# Editing a minibinder against corrinoid adenosyltransferase

The target is corrinoid adenosyltransferase from Flavobacteriales, possibly a single domain of it.

Target sequence: MRIYTRTGDDGTTSLFGGQRISKDDLRIEAYGTLDELNVCLGALGSHAVVAESSDLSFLRSVQSDVFSWGSHLATTDPKMIQHLPEVPGGRVAEMEAWMDEKNEALEPLTQFLLPGGHLAIADAHACRVVCRRAERRVISLANSTDVPEGLVAYLNRLSDVFFVWSRVLHKALDVPEIPWESTP

Starting binder sequence: SDPYLYFEAQVALVLLRNTQRELRRVRRTGSATREEIEELEEMIRMLKRFLKYAKDRGKAPDV

Backbone model:
């Protein structure tokens, strides 16, 4: 079954400042995946172990950043772009500091891990893999048009945050990590 | 269809509010040309039209 796609014939669709074209489909995929990532962040933040932790404000700052990045992908008119929210500088360094602090309390990783064991842990991994897909979509878009400076670096580091967060959750919930073991 | 209309409406609302704030600021301070004011006003009209389109499809609140 083919999905119907509608061109902006009455100003009723998609990208601010223009008509939809095939390059716009890559743009929609990129900011659409950021929107999906933000939904996954919302799911992660709905768990009591996250919502009641000191890390909730960090999660909400990431949600705000992801919205801001998405808004910059969704807006192509230079006159409108100046009215968009900006992602504050230093976010990659903040993510690195957060991971360094968390890693001090985690055992060294000695095996590959299966994702899961608790729904909160699975949601952290969902954030990780959707973040990786968003990065791929932004890179694909970048081959054909300018993308916001720093976005790829942000997403790359952010996916690492979710892996570390999954391990933080294993510890906080007292749920054993699940080693991946090849069958003999 | 546009599977991301809800997100696009959120962006339009942020733009509308920030553009309205800028229009009020430049009117108060006299820091913009008539052409610049007209451009801000046209942006506001475009954003309101888009938000009405999204609202009619259940994807945006009244603004």
């Amino acid at each position: 079954m083919r999905i119907y796609t509608r061109t902006g014939d009455d100003g009723t669709t998609s990208l601010f400042g223009g008509q939809r074209i095939s390059k716009d489909d890559l743009r929609i995929e990129a900011y659409g995946t950021l929107d999906e990532l933000n939904v996954c962040l919302g799911a992660l933040g709905s768990h009591a172990v996250v919502a009641e932790s000191s890390d909730l404000s960090f999660l909400r700052s990431v949600q705000s950043d992801v919205f801001s990045w998405g808004s910059h992908l969704a807006t192509t008119d230079p006159k409108m772009i100046q009215h968009l929210p900006e992602v504050p500088g230093g976010r990659v360094a903040e993510m690195e500091a957060w991971m360094d602090e968390k890693n001090e309390a985690l055992e060294p990783l000695t095996q590959f891990l299966l994702p899961g064991g608790h729904l909160a842990i699975a949601d952290a991994h969902a954030c990780r893999v959707v973040c990786r897909r968003a990065e791929r979509r932004v890179i694909s878009l970048a081959n054909s048009t300018d993308v916001p400076e720093g976005l790829v670096a942000y997403l790359n580091r952010l996916s690492d945050v979710f892996f570390v967060w999954s391990r933080v959750l294993h510890k906080a919930l007292d749920v054993p990590e699940i080693p991946w073991e090849s069958t003999p | 269809s546009d599977p991301y209309l809800y997100f696009e409406a959120q962006v339009a609302l942020v733009l509308l509010r920030n553009t309205q704030r800028e229009l009020r600021r430049v009117r108060r301070t006299g820091s913009a040309t008539r052409e610049e004011i007209e451009e801000l006003e046209e942006m506001i009209r475009m954003l309101k039209r888009f938000l009405k389109y999204a609202k009619d499809r259940g994807k945006a609140p009244d603004v």

All structures and binding effects here are computed, and only experiments could confirm them.

Step 1. The binder receives Ala12Lys, Leu15Phe and Glu39Asp. Its Ala12 rests against target Phe16, Leu15 against target Met80, His83 and Leu84, and Glu39 forms a salt bridge with target Lys79. The variant ranks far lower than the starting design, which remains the current lead. No reliable binding arrangement emerges. Larger side chains may crowd the interface, or the shorter aspartate may miss Lys79.

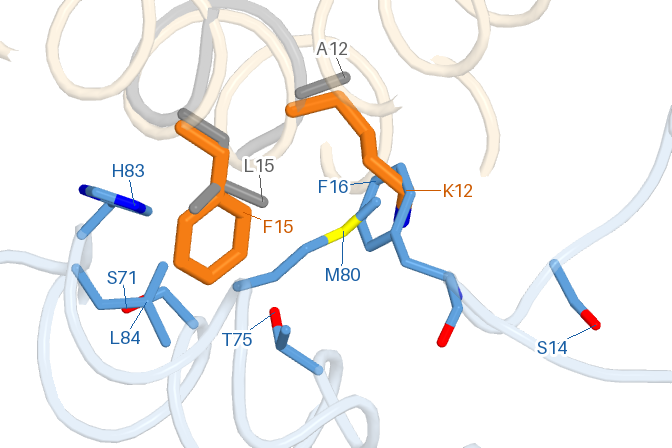
Leu15Phe and Ala12Lys, laid onto the earlier pose, with old side chains gray, new ones orange and target residues, including Phe16, Met80 and His83, blue. Here and below, any dashes link polar atoms that lie close in one sampled model; some don't hold up in repeat predictions, and the text doesn't count them.

Step 2. Glu8Leu replaces a first-helix residue that lies against target Tyr31 and hydrogen-bonds to it. The ranking is essentially unchanged, and the edit is not kept. Leucine contacts both Tyr31 and target Phe16, so added nonpolar contact may offset the lost hydrogen bond.

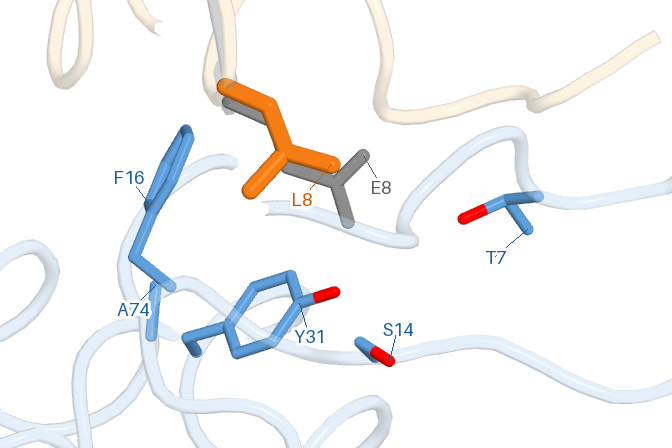
Glu8Leu with target Phe16 and Tyr31.

Step 3. Phe7Met, Ala12Leu and Leu47Pro come together. Binder Phe7 sits among target Tyr31, Asp35, Phe67 and Gly70, while Ala12 and Leu47 touch target Phe16. The set is expected to hurt binding greatly. The model cannot place this variant with confidence. Proline could disrupt the second helix, though the lost ring or the bulkier residue 12 could also contribute.

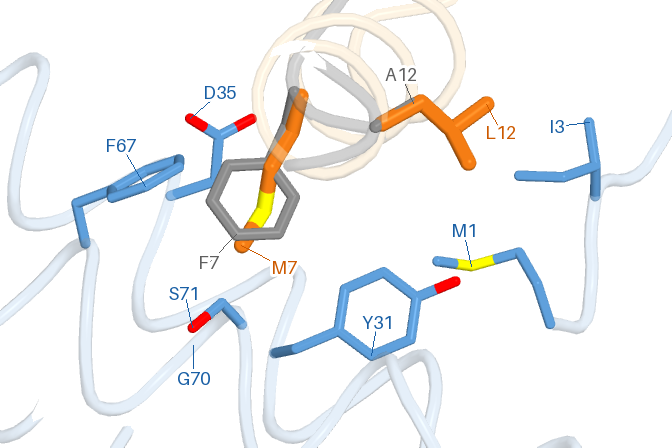
Phe7Met and Ala12Leu with target Tyr31, Asp35 and Phe67.

Step 4. Lys52Arg alters a second-helix residue with no lasting target contact. The variant ranks level with the current lead, which stays. Arginine makes no steady contact either and keeps the positive charge, probably leaving the interface undisturbed.

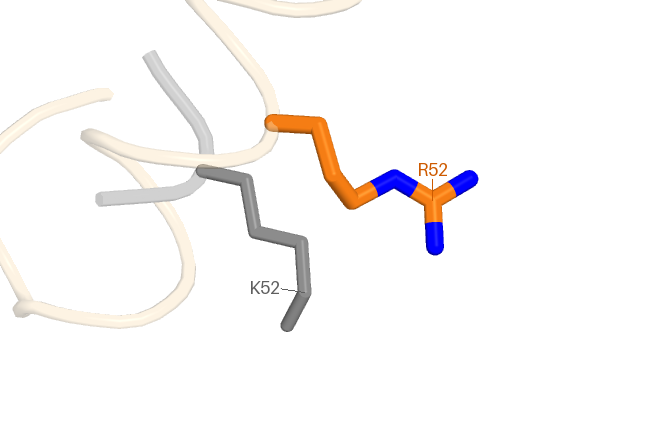
Lys52Arg, with no target residue near enough to draw.

Step 5. The edits are Glu8Lys, Gln10Leu and Glu22Lys, at binder positions touching target Tyr31, Phe67 and His83, respectively. Together they rank lower. Lys8 meets target Leu15 instead of Tyr31, Leu10 stays on Phe67, and Lys22 only grazes target Gln82 and His83. Binder Val11 also loses target Phe16. These losses may outweigh small gains elsewhere.

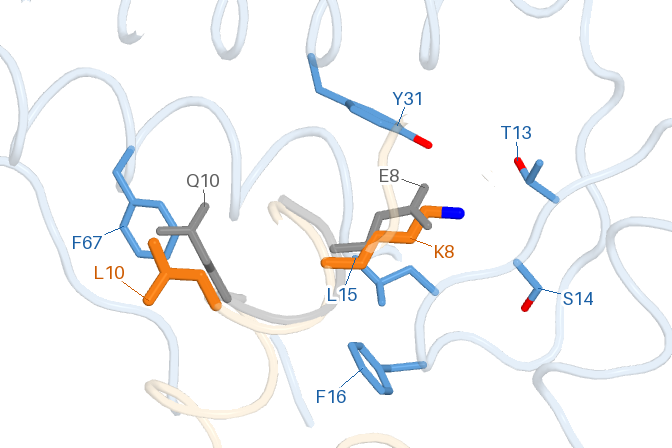
Glu8Lys and Gln10Leu with target Leu15, Tyr31 and Phe67.

Step 6. This step combines Asp2Ala, Glu8Phe and Val11Ile. Binder Asp2 brushes target Thr13, Glu8 hydrogen-bonds to target Tyr31, and Val11 contacts target Phe16, Phe67 and Ser71. The combination is expected to hurt. Ala2 reaches target Asp10, Ile11 keeps valine's partners, and Phe8 spreads across target Thr12, Phe16, Tyr31 and Ala74. However, the binder shifts, parting its Phe7 from target Asp35 and its Ala12 from Phe16. The extra bulk may displace the helix.

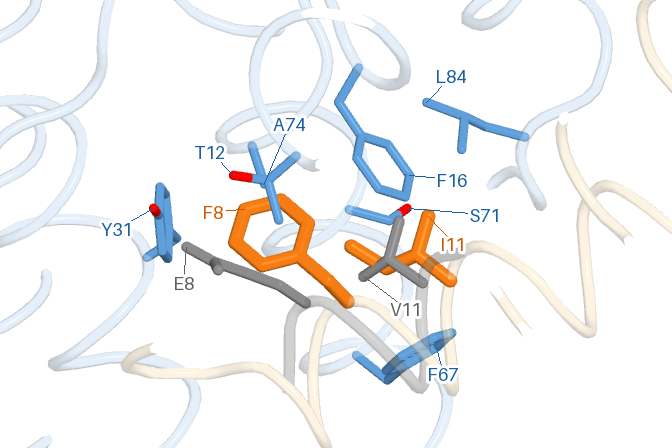
Val11Ile and Glu8Phe with target Phe16, Tyr31 and Phe67.

Step 7. Ser1Glu, Phe7Val and Glu8Gln change the binder's free tip and neighboring helix residues that both touch target Tyr31. The design ranks lower. Its position on the target is uncertain. Valine may be too small to replace the ring, but its effect is not isolated.

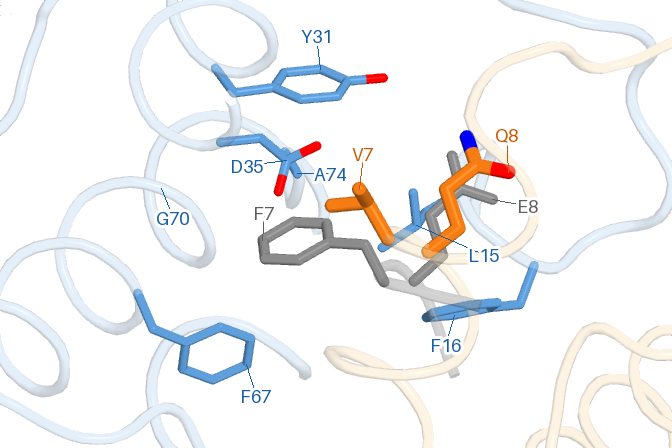
Phe7Val and Glu8Gln with target Tyr31, Asp35 and Phe67.

Step 8. Val11Leu enlarges the binder side chain lying against target Phe16, Phe67 and Ser71. This edit is expected to hurt binding. Leucine keeps Phe67 and Ser71 but loses Phe16, while binder Phe50 picks up target Ile3. The compact valine seems to fit this space better.

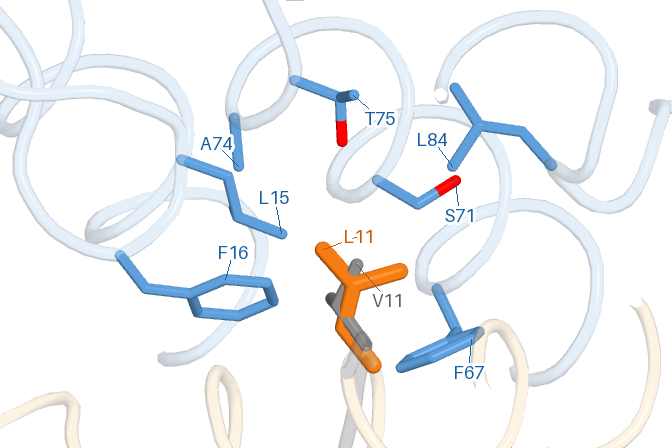
Val11Leu with target Phe16, Phe67 and Ser71.

Step 9. Next come Tyr4His, Glu8Asp and Leu40Arg. Binder Tyr4, in the opening loop, covers target Ile28 and Gly32, Glu8 bonds to target Tyr31, and Leu40 skims target His83. The variant ranks below the current lead. His4 trades Gly32 for Tyr31, Asp8 hardly reaches Tyr31, and Arg40 remains peripheral. The shorter side chains at 4 and 8 may cover this patch less well, despite a new salt bridge from binder Asp2 to target Arg6.

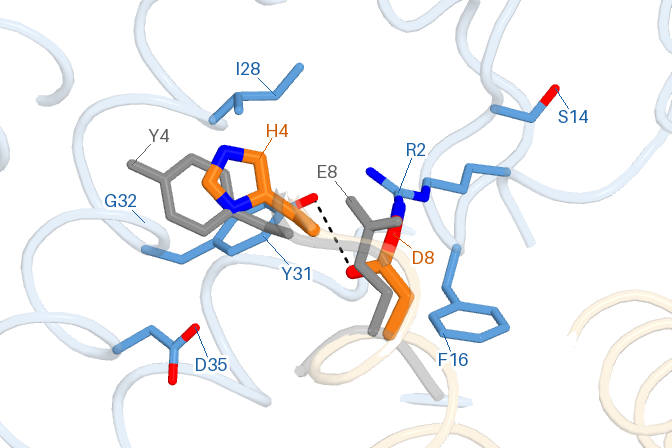
Tyr4His and Glu8Asp with target Ile28, Tyr31 and Gly32.

Step 10. Phe7Asp, Asn18Ser and Phe50Gln are made together. Binder Phe7 lies between target Tyr31 and Phe67, Asn18 hydrogen-bonds to the backbone of target His83, and Phe50 meets target Phe16. A large loss of binding is predicted. No dependable complex forms in the model. Plausible causes include removing the aromatic rings and placing a negative charge beside target Asp35.

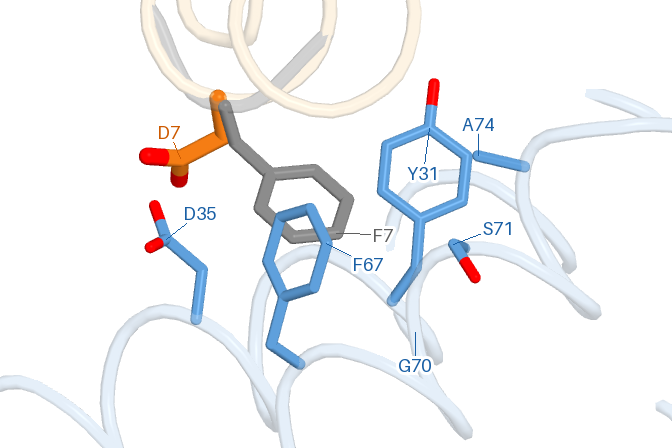
Phe7Asp, laid onto the earlier pose, with target Tyr31, Asp35 and Phe67.

Step 11. Phe7Thr, Leu15Ile and Leu47Val alter binder residues facing target Tyr31 and Phe67, Met80 and Leu84, and Phe16, respectively. The result ranks far lower. Its placement is unresolved. All the new residues branch next to the backbone, which may suit both the helices and their packing poorly.

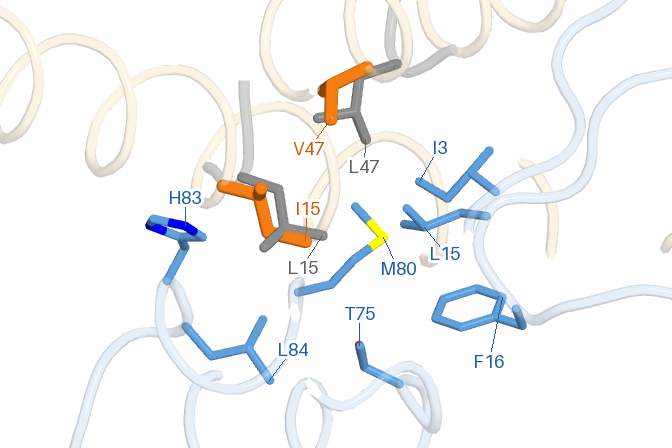
Leu15Ile and Leu47Val with target Phe16, Met80 and Leu84.

Step 12. Phe7Pro alone replaces the binder ring set among target Tyr31, Asp35, Phe67 and Gly70. It is expected to hurt greatly. Again no trustworthy pose appears. Proline may distort the helix, but every replacement of Phe7 has left the pose uncertain, suggesting that the ring itself is an anchor.

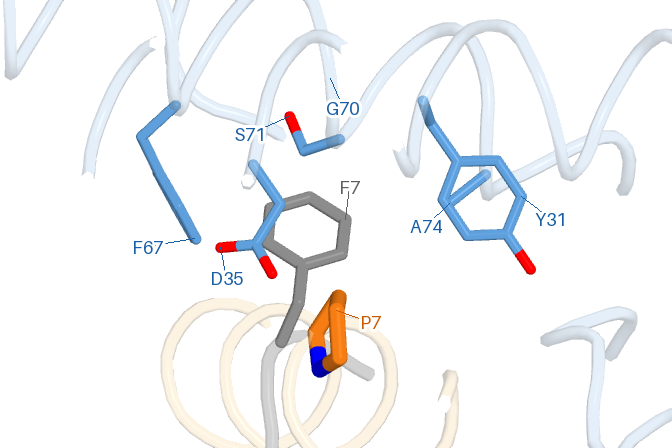
Phe7Pro with target Tyr31, Asp35, Phe67 and Gly70.

Step 13. The edits are Asp2Tyr, Glu8Leu and Met46Glu. Binder Asp2 and Met46 lightly touch target Thr13 and Met80, respectively, and Glu8 bonds to target Tyr31. This variant ranks higher and becomes the current lead, carrying all three edits forward. Leu8 contacts Tyr31 and target Phe16, and the pose shifts, with binder Tyr4 also meeting Tyr31. Tyr2 and Glu46 remain marginal contacts. Since Glu8Leu alone was neutral, the gain seems to need at least one of the others, though the contacts do not reveal which.

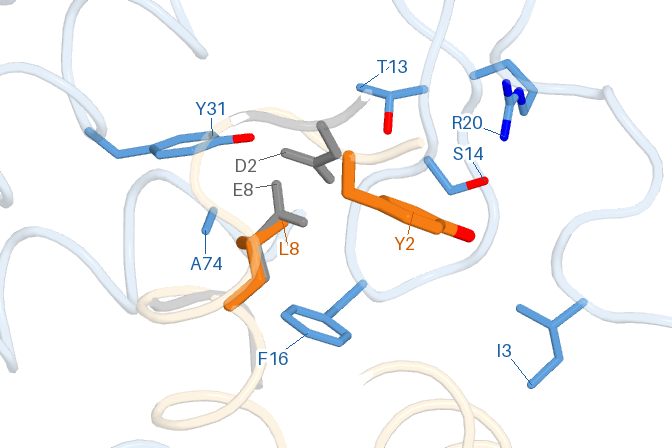
Asp2Tyr and Glu8Leu with target Thr13, Phe16 and Tyr31.

Step 14. Tyr4Ser, Asn18Gln and Tyr53His follow. Binder Tyr4 now spans target Ile28, Tyr31, Gly32 and Asp35, Asn18 bonds to the target His83 backbone, and Tyr53 has no stable partner. The ranking falls sharply. The binder moves, Ser4 only brushes Asp35, Gln18 touches His83 without the hydrogen bond, and His53 stays free. Losing the ring, the bond or both probably accounts for the drop.

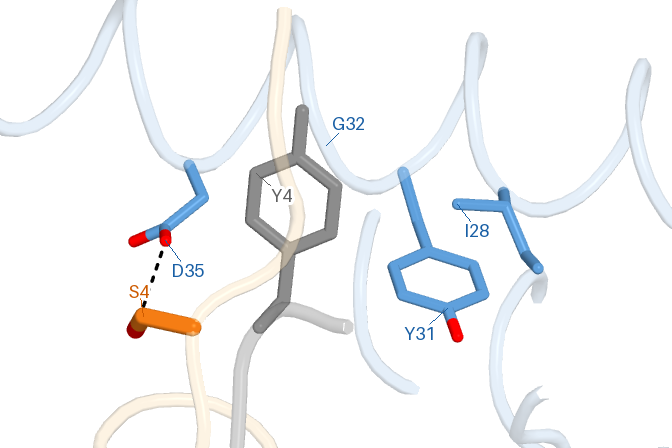
Tyr4Ser with target Ile28, Tyr31, Gly32 and Asp35.

Step 15. Glu22Gln removes the charge from a first-helix residue beside target His83. No appreciable effect is expected, and the current lead stands. Glutamine keeps the contact, suggesting that the charge matters little here.

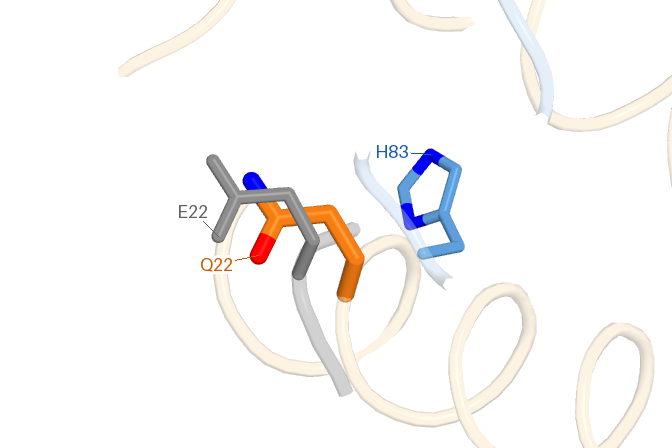
Glu22Gln with target His83.

Step 16. Thr19Ile changes a first-helix residue that just reaches target His83. The edit is expected to help and joins the current lead. Isoleucine settles against His83, while binder Asn18 gives up its packing there but keeps its backbone hydrogen bond. The larger nonpolar side chain probably covers the histidine better.

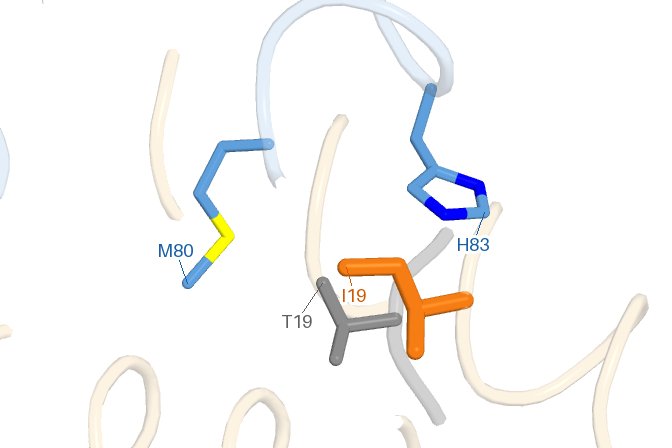
Thr19Ile with target Met80 and His83.

Step 17. Ser1Gly trims the binder's first residue, now faintly touching target Gln19 and Arg20. The variant ranks about the same and is set aside. Glycine still grazes Gln19, and this tip appears to contribute little.

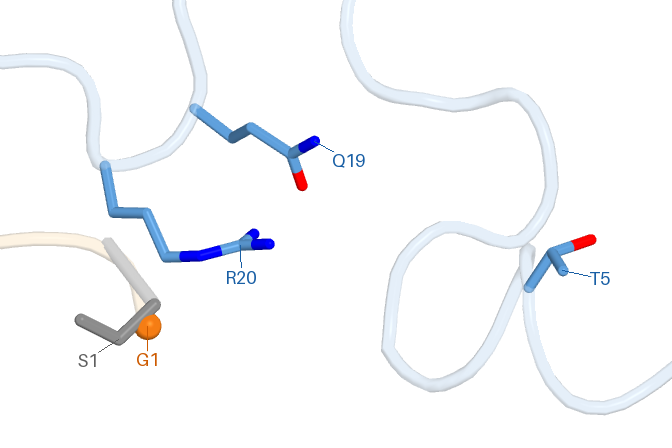
Ser1Gly with target Gln19 and Arg20.

Step 18. Tyr2Gly, Leu8Ile and Arg49Ala are combined. Binder Tyr2 skims target Asp10, Thr12, Thr13 and Gln19, Leu8 contacts target Phe16 and Tyr31, and Arg49 has no steady partner. The design ranks lower and is not kept. Gly2 and Ala49 make no lasting contact, and Ile8 retains only Tyr31. As the pose shifts, binder Pro3 leaves target Ile28 and binder Leu47 leaves target Leu15. A looser loop or the lost Phe16 contact could be responsible.

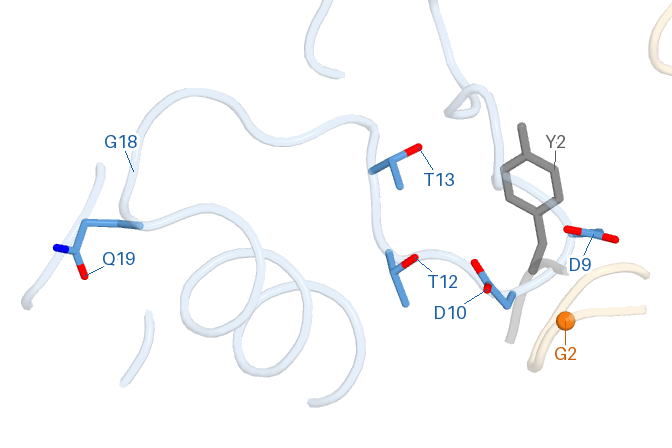
Tyr2Gly with target Asp10, Thr12, Thr13 and Gln19.

The best design overall comes from step 16 and carries Asp2Tyr, Glu8Leu, Thr19Ile and Met46Glu. It ranks far higher than the start, with a confidently predicted interface.

Final binder sequence: SYPYLYFLAQVALVLLRNIQRELRRVRRTGSATREEIEELEEMIRELKRFLKYAKDRGKAPDV

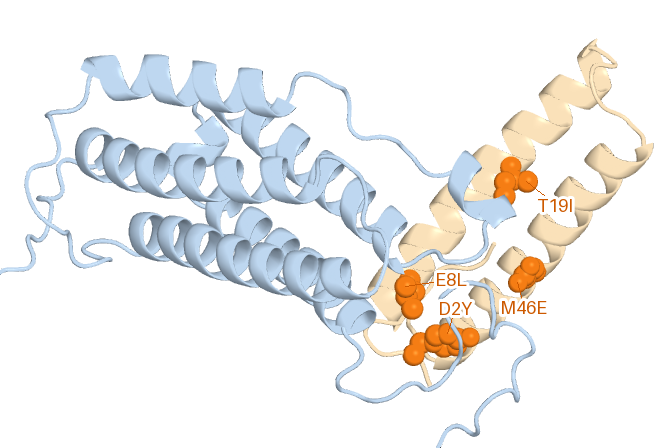
The final complex, with the target pale blue, the binder pale orange and side chains that differ from the start as orange spheres.

The predictions favor a largely nonpolar binder face built on the first helix and the loop before it. Aromatic rings suit position 4, over target Ile28 and Gly32, and position 7, between target Tyr31 and Phe67. Compact valine suits position 11. Leucine at 8 bridges target Phe16 and Tyr31, although it brings no gain alone. Further along, binder Leu15 meets target Met80, His83 and Leu84, Asn18 hydrogen-bonds to the His83 backbone, and nonpolar Ile19 covers that histidine. The second helix adds Met43 against target Lys79 and Met80, Leu47 against target Leu15 and Met80, and Phe50 against target Leu15 and Phe16.

The conservative swaps tried at binder positions 1, 22 and 52 are predicted to matter little. Glu46 is retained, but sits near the like-charged target Asp77 and has no demonstrated benefit of its own. The predictions argue against proline in the helices, replacing Phe7 and enlarging Val11. On the weaker evidence of combined edits, they also disfavor shrinking Tyr4, adding bulk at Ala12 and giving up the hydrogen bond from Asn18.